The target was an AsnC family transcriptional regulator from unclassified Candidatus Bathyarchaeota, possibly a single domain of it.

Target sequence: MAVFAYIFLTVTSGSERDVCEKLSNYEEIVELNEVYGEYDVILGVQVEELESLDRFITEEVRSIPNVILTYTMIVARRCK

Starting antibody Fv, with heavy (H:) and light (L:) chains each numbered sequentially: VH: QVQLVQSGAEVKKPGASVKVSCKASGYDFSRSVIHWVRQAPGQGLEWMGNISHNEDYTNYAEKFKNRVTMTRDTSISTAYMELSRLRSDDTAVYYCARFSILDYTHYWGQGTLVTVSS VL: DIVMTQSPLSLPVTPGEPASISCRSSQNLQGNNGINYLEWYLQKPGQSPQLLIYKASNRVSGVPDRFSGSGSGTDFTLKISRVEAEDVGVYYCFQTITSPFTFGQGTKVEIK

A model of the two together, with the target as the first chain:
Amino acid sequence: MAVFAYIFLTVTSGSERDVCEKLSNYEEIVELNEVYGEYDVILGVQVEELESLDRFITEEVRSIPNVILTYTMIVARRCK
Amino acid sequence: QVQLVQSGAEVKKPGASVKVSCKASGYDFSRSVIHWVRQAPGQGLEWMGNISHNEDYTNYAEKFKNRVTMTRDTSISTAYMELSRLRSDDTAVYYCARFSILDYTHYWGQGTLVTVSS
Amino acid sequence: DIVMTQSPLSLPVTPGEPASISCRSSQNLQGNNGINYLEWYLQKPGQSPQLLIYKASNRVSGVPDRFSGSGSGTDFTLKISRVEAEDVGVYYCFQTITSPFTFGQGTKVEIK
Repeated sequence: MAVFAYIFLTVTSGSERDVCEKLSNYEEIVELNEVYGEYDVILGVQVEELESLDRFITEEVRSIPNVILTYTMIVARRCK
Repeated sequence: QVQLVQSGAEVKKPGASVKVSCKASGYDFSRSVIHWVRQAPGQGLEWMGNISHNEDYTNYAEKFKNRVTMTRDTSISTAYMELSRLRSDDTAVYYCARFSILDYTHYWGQGTLVTVSS
Repeated sequence: DIVMTQSPLSLPVTPGEPASISCRSSQNLQGNNGINYLEWYLQKPGQSPQLLIYKASNRVSGVPDRFSGSGSGTDFTLKISRVEAEDVGVYYCFQTITSPFTFGQGTKVEIK
């Protein structure tokens, strides 16, 4: 069963578009939005297993220049 | 079983346009990122750009930015690369590729020869 | 754009001997996490390119252990400990740290 998660990013001010451009290279990202509020960018991520999610965050997302903070919420169950 | 099958070879005159197709099978194309890479005869590989599953995000190499358009049609699992105002130095094999960056299982199309001659 | 410069561009080898290919980038390929976003490809005659090494030093599953990648930042090396006839082709380094992604010029390895 696939694992789905939301990842919330804070990024360096003014870098939102550049960060989104880099993230657009990842097939695992099924939603990619710049947002207003406490966070700057929201990702919806789908992978085959939890190990792949951890690897995606640590090796790919956190490596991107100007990404300051990541916060992950793993979906326990889809209501719809 | 993942497969990328490209359209056939084309011969074009300078100033024309070419649109190369890349049909995907064996995976969920709706989330695919498709890259385009070309190789002139006897030359190296040259990345042209990509199109993500989110069509708001196309990335083009500067050299091609004003002449290339990458699109996709999810209903038929097909990506397209259109290159306009062709010149003789656009003669090349054009590849589509799916780079699985996380899992490093990369898949390449068979290539499409585009010949630009008067 | 990040310029990738390979050396040598042509590398004739005797079977069983080592080979070494250098790749230099015009900008740092190391991300904030210390990972180097550098890949090595082999294009055998008449074939599409195939990935050998990712993140500078990791072999793709199925790639023989005679292939090794090393280096960091702007200087990278691919080594073949003992070249075999099936290793002939053109080797490319490729950076994925920033768009546009860029290849080196290629190093043609052939049996002399």

Nothing was measured experimentally; all structures and effects on binding are computational predictions.

The first candidate carried H:N54T in CDR-H2, where Asn54 grazed target Leu32. Its predicted binding strength seemed level with the starting sequence, which remained the parent. Threonine made no lasting contact, so apparently little was lost or gained.

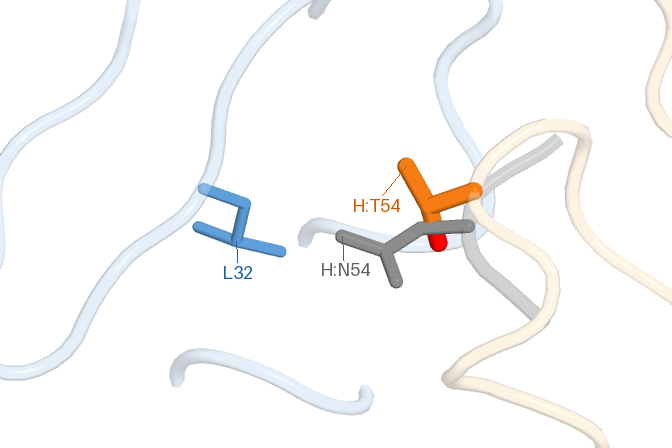
H:N54T near target Leu32, with the old side chain gray, the new one orange and target residues blue. Throughout, dashed lines are the polar contacts of just the one model drawn; the description keeps to bonds found in a majority of the models.

The next candidate combined H:R31S and L:K55Q. H:Arg31, in CDR-H1, had rested against target Val30, while L:Lys55, in CDR-L2, formed salt bridges with target Glu59 and Glu60. After these swaps, predicted affinity was lower. The complex could not be modelled reliably. Both swaps removed positive charge facing an acidic surface, a plausible cost.

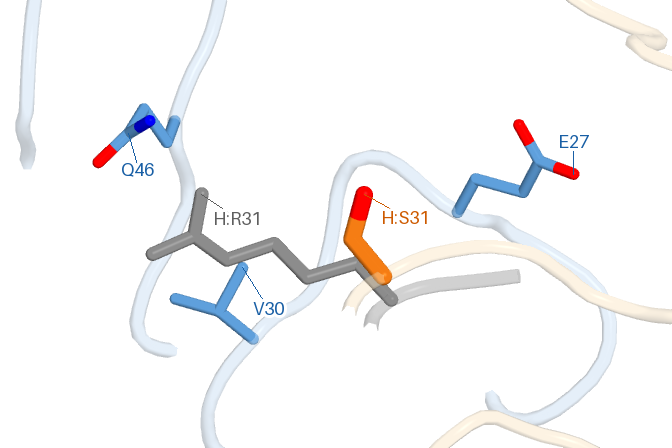
H:R31S with target Glu27, Val30 and Gln46.

H:R31D replaced the same arginine beside target Val30, together with L:S99Q in CDR-L3, where serine brushed target Glu21. Against the parent sequence, the pair likely lost on predicted binding. No dependable pose emerged. Aspartate may have been repelled by nearby target Glu27, although the glutamine could also have contributed.

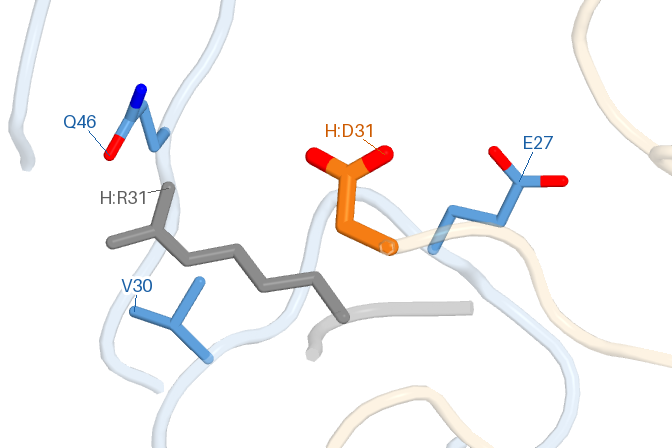
H:R31D with target Glu27, Val30 and Gln46.

L:I35E changed a CDR-L1 isoleucine that lay against target Glu59. Predicted binding strength seemed lower than for the parent sequence. The binder's placement was uncertain, but a carboxylate there would probably have traded a close fit for repulsion from Glu59.

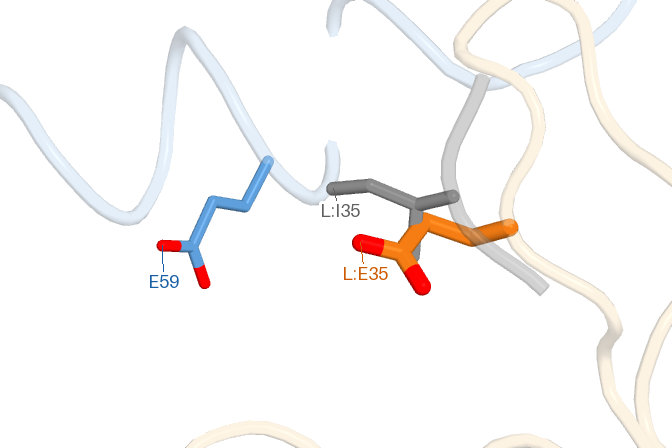
L:I35E beside target Glu59.

H:S52P altered a CDR-H2 serine that lightly touched target Ser24, and H:R98L replaced the CDR-H3 arginine that leaned on target Glu27 and formed a salt bridge with it. After both, computed affinity was lower. There was no trustworthy model of the complex. Leucine could not pair with the glutamate, and proline may have strained its loop.

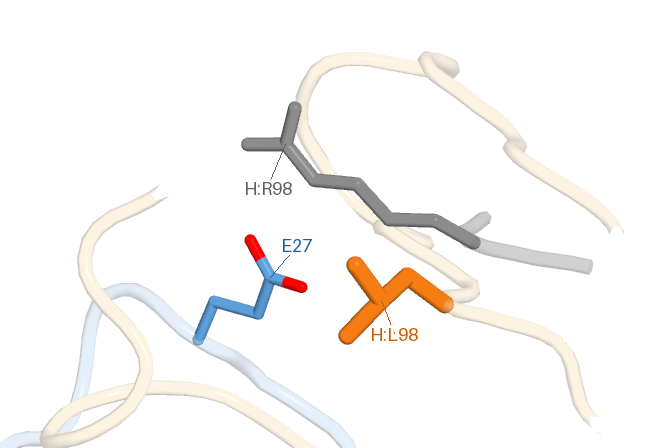
H:R98L beside target Glu27.

H:N54L came with L:Y37R. H:Asn54 had only skimmed target Leu32; L:Tyr37, in CDR-L1, had hydrogen-bonded to the target's Glu59 backbone and to Ser63, against which it also rested. This candidate likely won on predicted binding by a wide margin and became the parent sequence. H:Leu54 settled against target Ile29, Val30 and Leu32, a hydrophobic stretch running from a loop into a strand. L:Arg37 kept the tyrosine's hydrogen bonds and added a salt bridge to target Glu60. Both suited their surroundings, and their shares of the gain could not be separated.

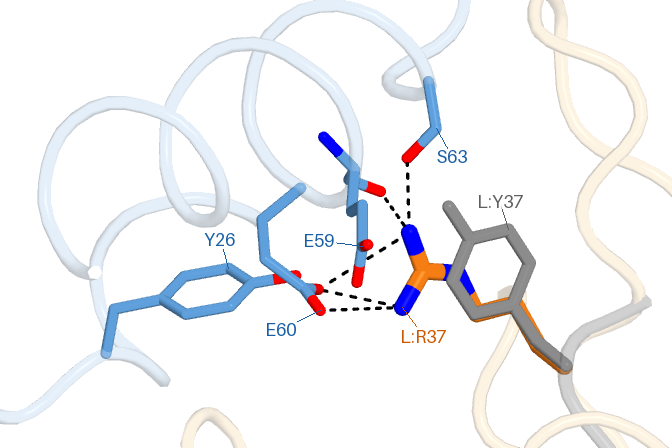
L:Y37R with target Tyr26, Glu59, Glu60 and Ser63.

L:I97F changed a CDR-L3 residue in marginal contact with target Lys22. Predicted binding strength seemed higher than for the parent sequence, and the swap was carried forward. The phenylalanine reached target Pro65, in the loop following the helix that bears Glu59. Aromatic rings sit well against proline, which probably explained the gain.

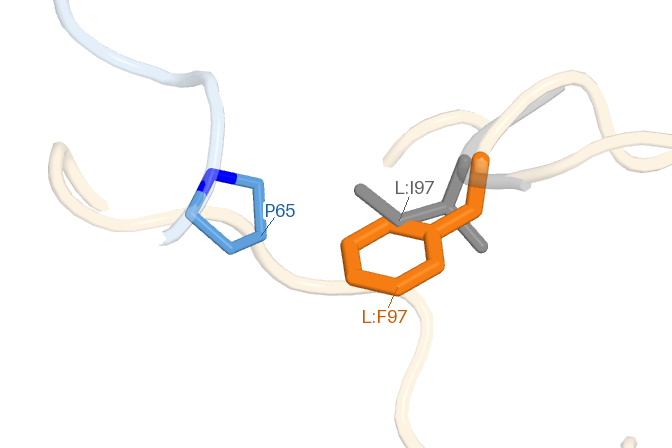
L:I97F beside target Pro65.

H:R98H and L:K55V replaced the salt-bridge partners of target Glu27 and of target Glu59 and Glu60, respectively. After these swaps, predicted affinity was much lower. The binder could not be placed with confidence. Histidine is mostly neutral and valine nonpolar, so charge pairing was probably lost at separate parts of the site.

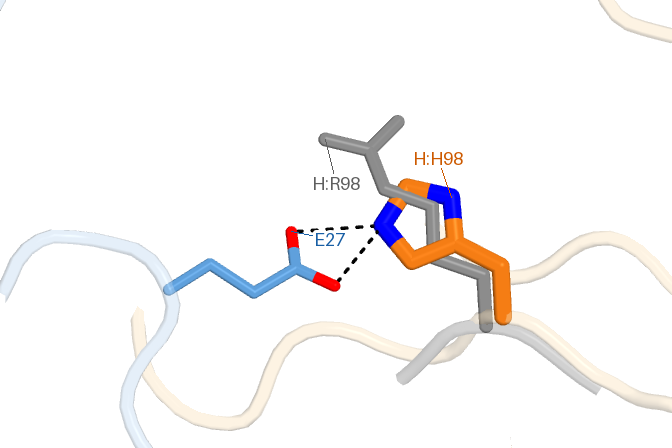
H:R98H beside target Glu27.

H:L54W enlarged the residue covering target Ile29, Val30 and Leu32, while H:I101T changed a CDR-H3 isoleucine lying against target Asn25 and Tyr26. Against the parent sequence, this candidate likely lost on modelled binding. Tryptophan contacted target Val30, Glu31 and Leu32 and hydrogen-bonded to the Leu32 backbone, but left Ile29. Threonine touched target Tyr26 and Glu60 and left Asn25. Poorer hydrophobic fit at either position may have outweighed the new hydrogen bond.

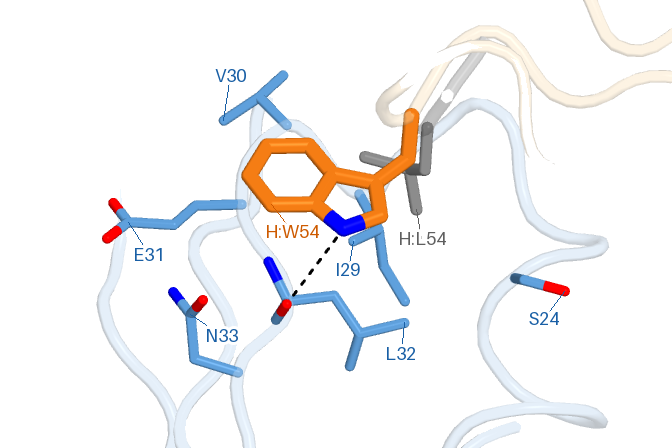
H:L54W with target Ser24, Ile29, Val30, Glu31, Leu32 and Asn33.

H:Y57W changed a CDR-H2 tyrosine that sat against target Glu21 and Ser24. Predicted binding strength seemed level with the parent sequence, which was retained. Tryptophan kept those contacts and reached target Cys20, while H:Ser32 lost its hydrogen bond to target Glu27. The two effects may have cancelled.

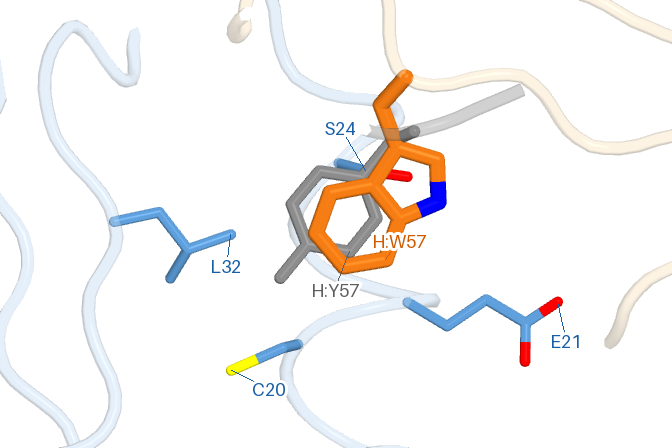
H:Y57W with target Cys20, Glu21, Ser24 and Leu32.

H:R31L replaced the arginine against target Val30, and H:N50D the CDR-H2 asparagine that hydrogen-bonded to target Asn25. After the pair, computed affinity was far lower. Leucine only brushed target Glu27 and Val30, and aspartate kept just a faint contact with Asn25. The lost hydrogen bond and a more negative binder surface were both plausible causes.

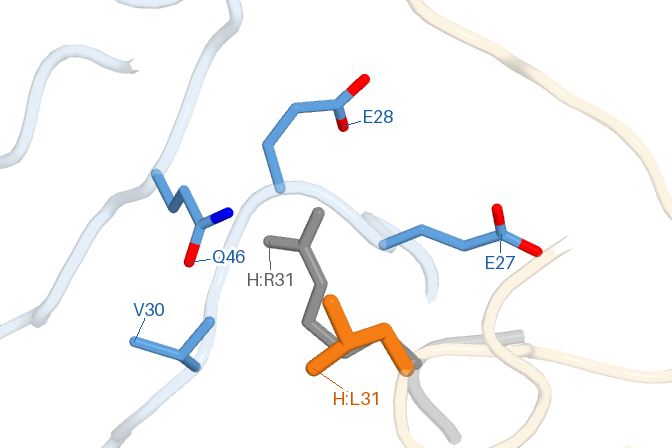
H:R31L with target Glu27, Glu28, Val30 and Gln46.

H:R98H was then made alone, again replacing the arginine paired with target Glu27. Against the parent sequence, it likely lost on predicted binding. Histidine still touched Glu27 and hydrogen-bonded to it, but the salt bridge was gone, as was the hydrogen bond from H:Ser32. A neutral partner seemed insufficient for this glutamate. The larger drop when L:K55V accompanied this swap suggested that the lysine mattered too.

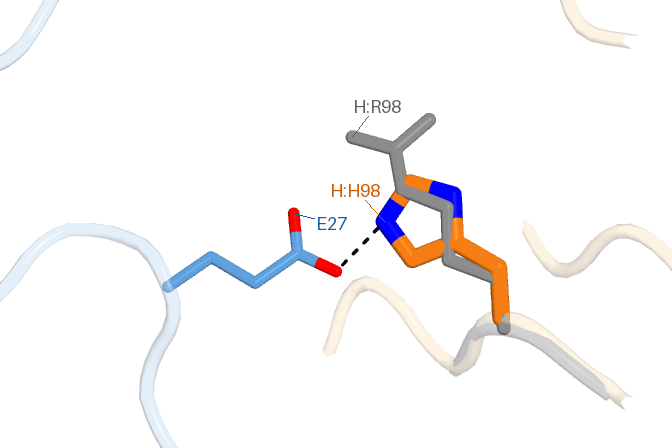
H:R98H next to target Glu27.

H:L54G and L:R37A stripped back the leucine on the target's Ile29–Leu32 stretch and the arginine bonded to target Glu59, Glu60 and Ser63. Predicted binding strength seemed lower than for the parent sequence. Neither small residue held any contact, and H:Tyr57 left target Glu21. H:His53 gained a contact with target Val30 and L:Phe97 a backbone hydrogen bond to target Lys22, apparently too little to compensate.

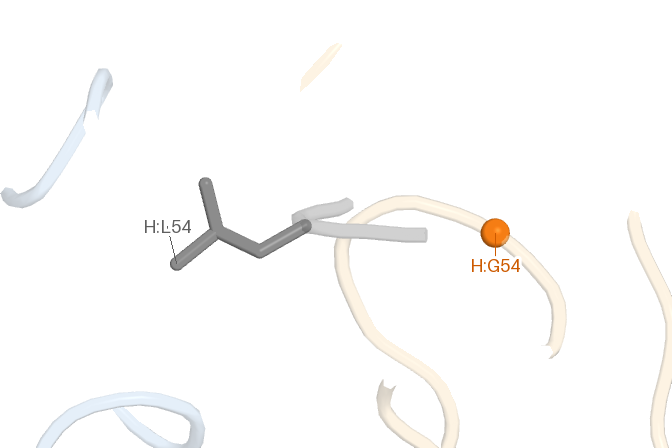
H:L54G, with the old binder laid onto the new pose and no target residue close enough to draw.

H:R31N replaced the arginine at target Val30, while L:R37Y restored tyrosine in place of the arginine bridging to target Glu60. After these swaps, predicted affinity was lower. Asparagine scarcely reached target Glu27 and Val30. Tyrosine engaged target Ser63 but neither Glu59 nor Glu60. Although H:Leu54 picked up target Glu31 and L:Phe97 bonded to target Lys22, the loss of positive charge probably dominated.

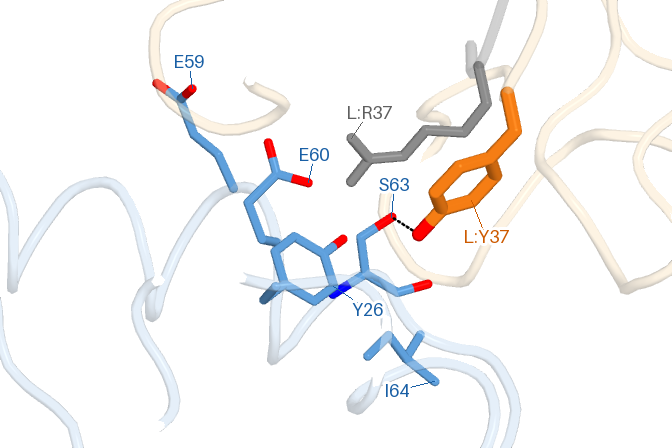
L:R37Y with target Tyr26, Glu59, Glu60, Ser63 and Ile64.

L:N32Q lengthened a CDR-L1 asparagine that lay against target Ser63 and hydrogen-bonded to the backbones of Ser63 and Ile64. It likely tied with the parent sequence on predicted binding and was not kept. Glutamine retained these bonds, added others to the target backbone at Arg62, Asn66 and Val67, and touched Ile64 and Pro65. L:Asn33 gained a hydrogen bond to target Ser63, while H:Tyr57 left target Glu21. The richer contacts did not explain the tie.

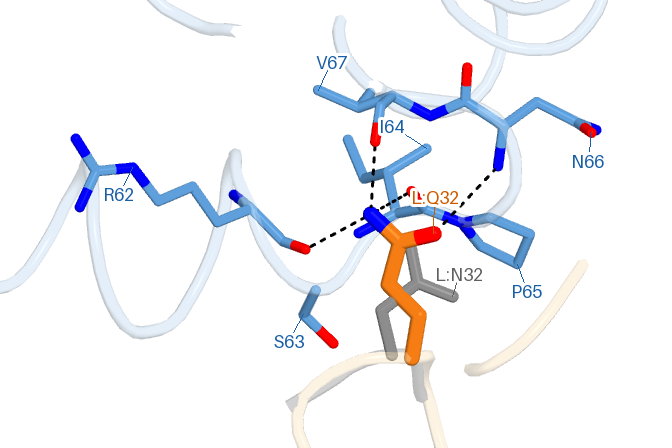
L:N32Q with target Arg62, Ser63, Ile64, Pro65, Asn66 and Val67.

H:R31N and H:I101T together changed the residues resting on target Val30 and on target Asn25 and Tyr26. Predicted binding strength seemed far lower than for the parent sequence. The binder shifted, leaving the asparagine against target Ala2 and the threonine just skimming target Glu28. H:Leu54 lost target Ile29, H:Tyr57 lost Glu21, and H:Leu102 lost a backbone hydrogen bond to target Arg55. Shrinking both side chains may have removed support that held the heavy chain in register.

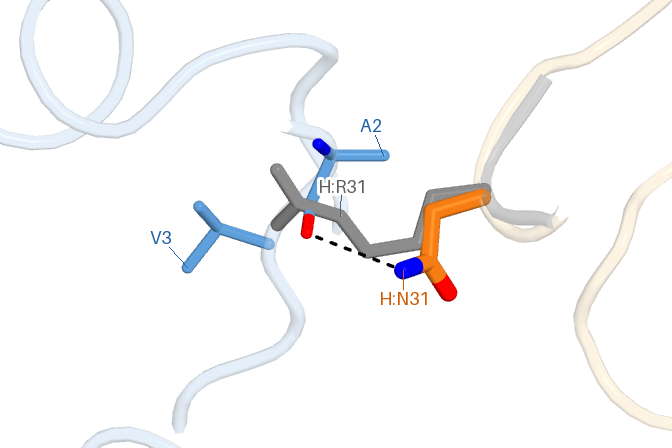
H:R31N with target Ala2 and Val3, the old binder laid onto the new pose.

H:H53Y changed a CDR-H2 histidine that touched target Glu27 and hydrogen-bonded to the Ile29 backbone, while L:K55S removed the lysine paired with target Glu59 and Glu60. After both, computed affinity was much lower. No reliable arrangement was found. Tyrosine may have been too bulky to preserve the backbone bond, and serine could not replace the lysine's charge.

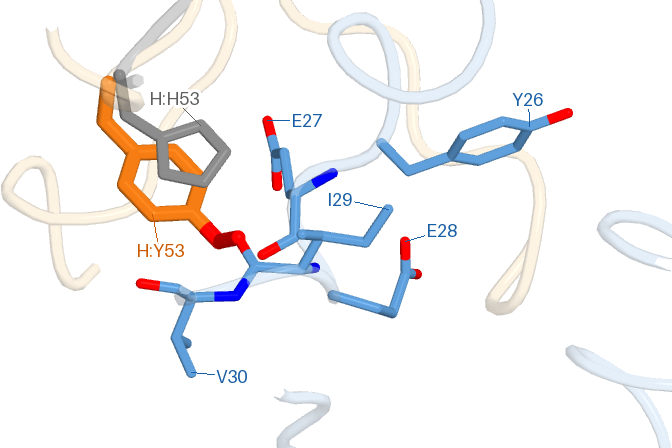
H:H53Y with target Tyr26, Glu27, Glu28, Ile29 and Val30.

H:S100L and H:I101L changed neighbors in CDR-H3: the serine had no consistent target contact, and the isoleucine lay against target Asn25 and Tyr26. Against the parent sequence, the pair likely won on predicted binding, and both were kept. H:Leu100 rested against target Glu27, while H:Leu101 held Tyr26 but gave up Asn25. H:Leu54 also gained target Glu31, and L:Phe97 a backbone hydrogen bond to target Lys22. Fuller nonpolar coverage of the Tyr26–Glu27 loop probably helped, though neither swap was tested alone.

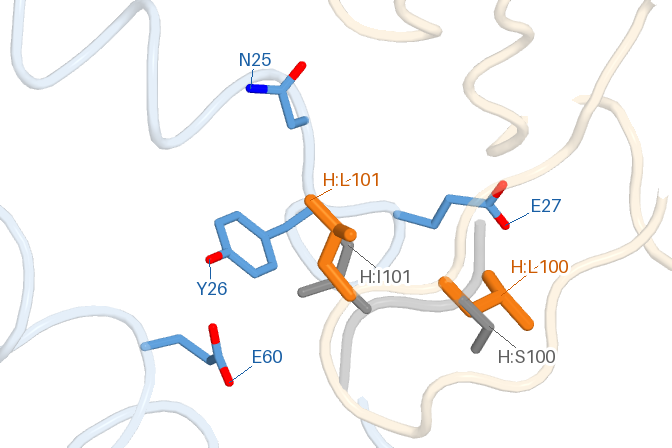
H:S100L and H:I101L with target Asn25, Tyr26, Glu27 and Glu60.

That candidate was the best overall. It carried H:N54L, H:S100L, H:I101L, L:Y37R and L:I97F, had a confidently modelled interface, and was predicted to bind far better than the starting design.

Final sequence: VH: QVQLVQSGAEVKKPGASVKVSCKASGYDFSRSVIHWVRQAPGQGLEWMGNISHLEDYTNYAEKFKNRVTMTRDTSISTAYMELSRLRSDDTAVYYCARFLLLDYTHYWGQGTLVTVSS VL: DIVMTQSPLSLPVTPGEPASISCRSSQNLQGNNGINRLEWYLQKPGQSPQLLIYKASNRVSGVPDRFSGSGSGTDFTLKISRVEAEDVGVYYCFQTFTSPFTFGQGTKVEIK

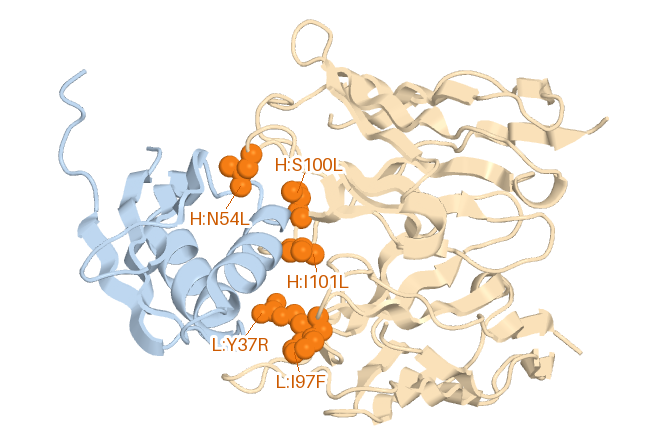
The final complex, with the target pale blue, the binder pale orange and side chains that differ from the start as orange spheres.

The predictions favored positive charge against the target's acidic positions: H:Arg98 at Glu27, L:Lys55 at Glu59 and Glu60, and L:Arg37 at Glu60. Around these they favored nonpolar side chains: H:Leu54 on the target's Ile29–Leu32 stretch, H:Leu100 and H:Leu101 over Glu27 and Tyr26, and L:Phe97 against Pro65. Among these positions, only H:Arg98 and L:Phe97 were supported by swaps made alone.

The models also favored keeping H:Arg31 by target Val30, and the hydrogen bonds from H:Asn50 to target Asn25 and from H:His53 to the Ile29 backbone, although these residues were only changed in pairs. H:Leu102 and H:Asp103 engaged target Arg55 in the final model but were never varied.

The predictions argued against acidic residues facing the target's glutamates, most clearly at L:Ile35, against neutralizing the basic residues, and against small polar replacements at H:101. Extra contacts alone, as with H:Y57W and L:N32Q, brought no predicted gain.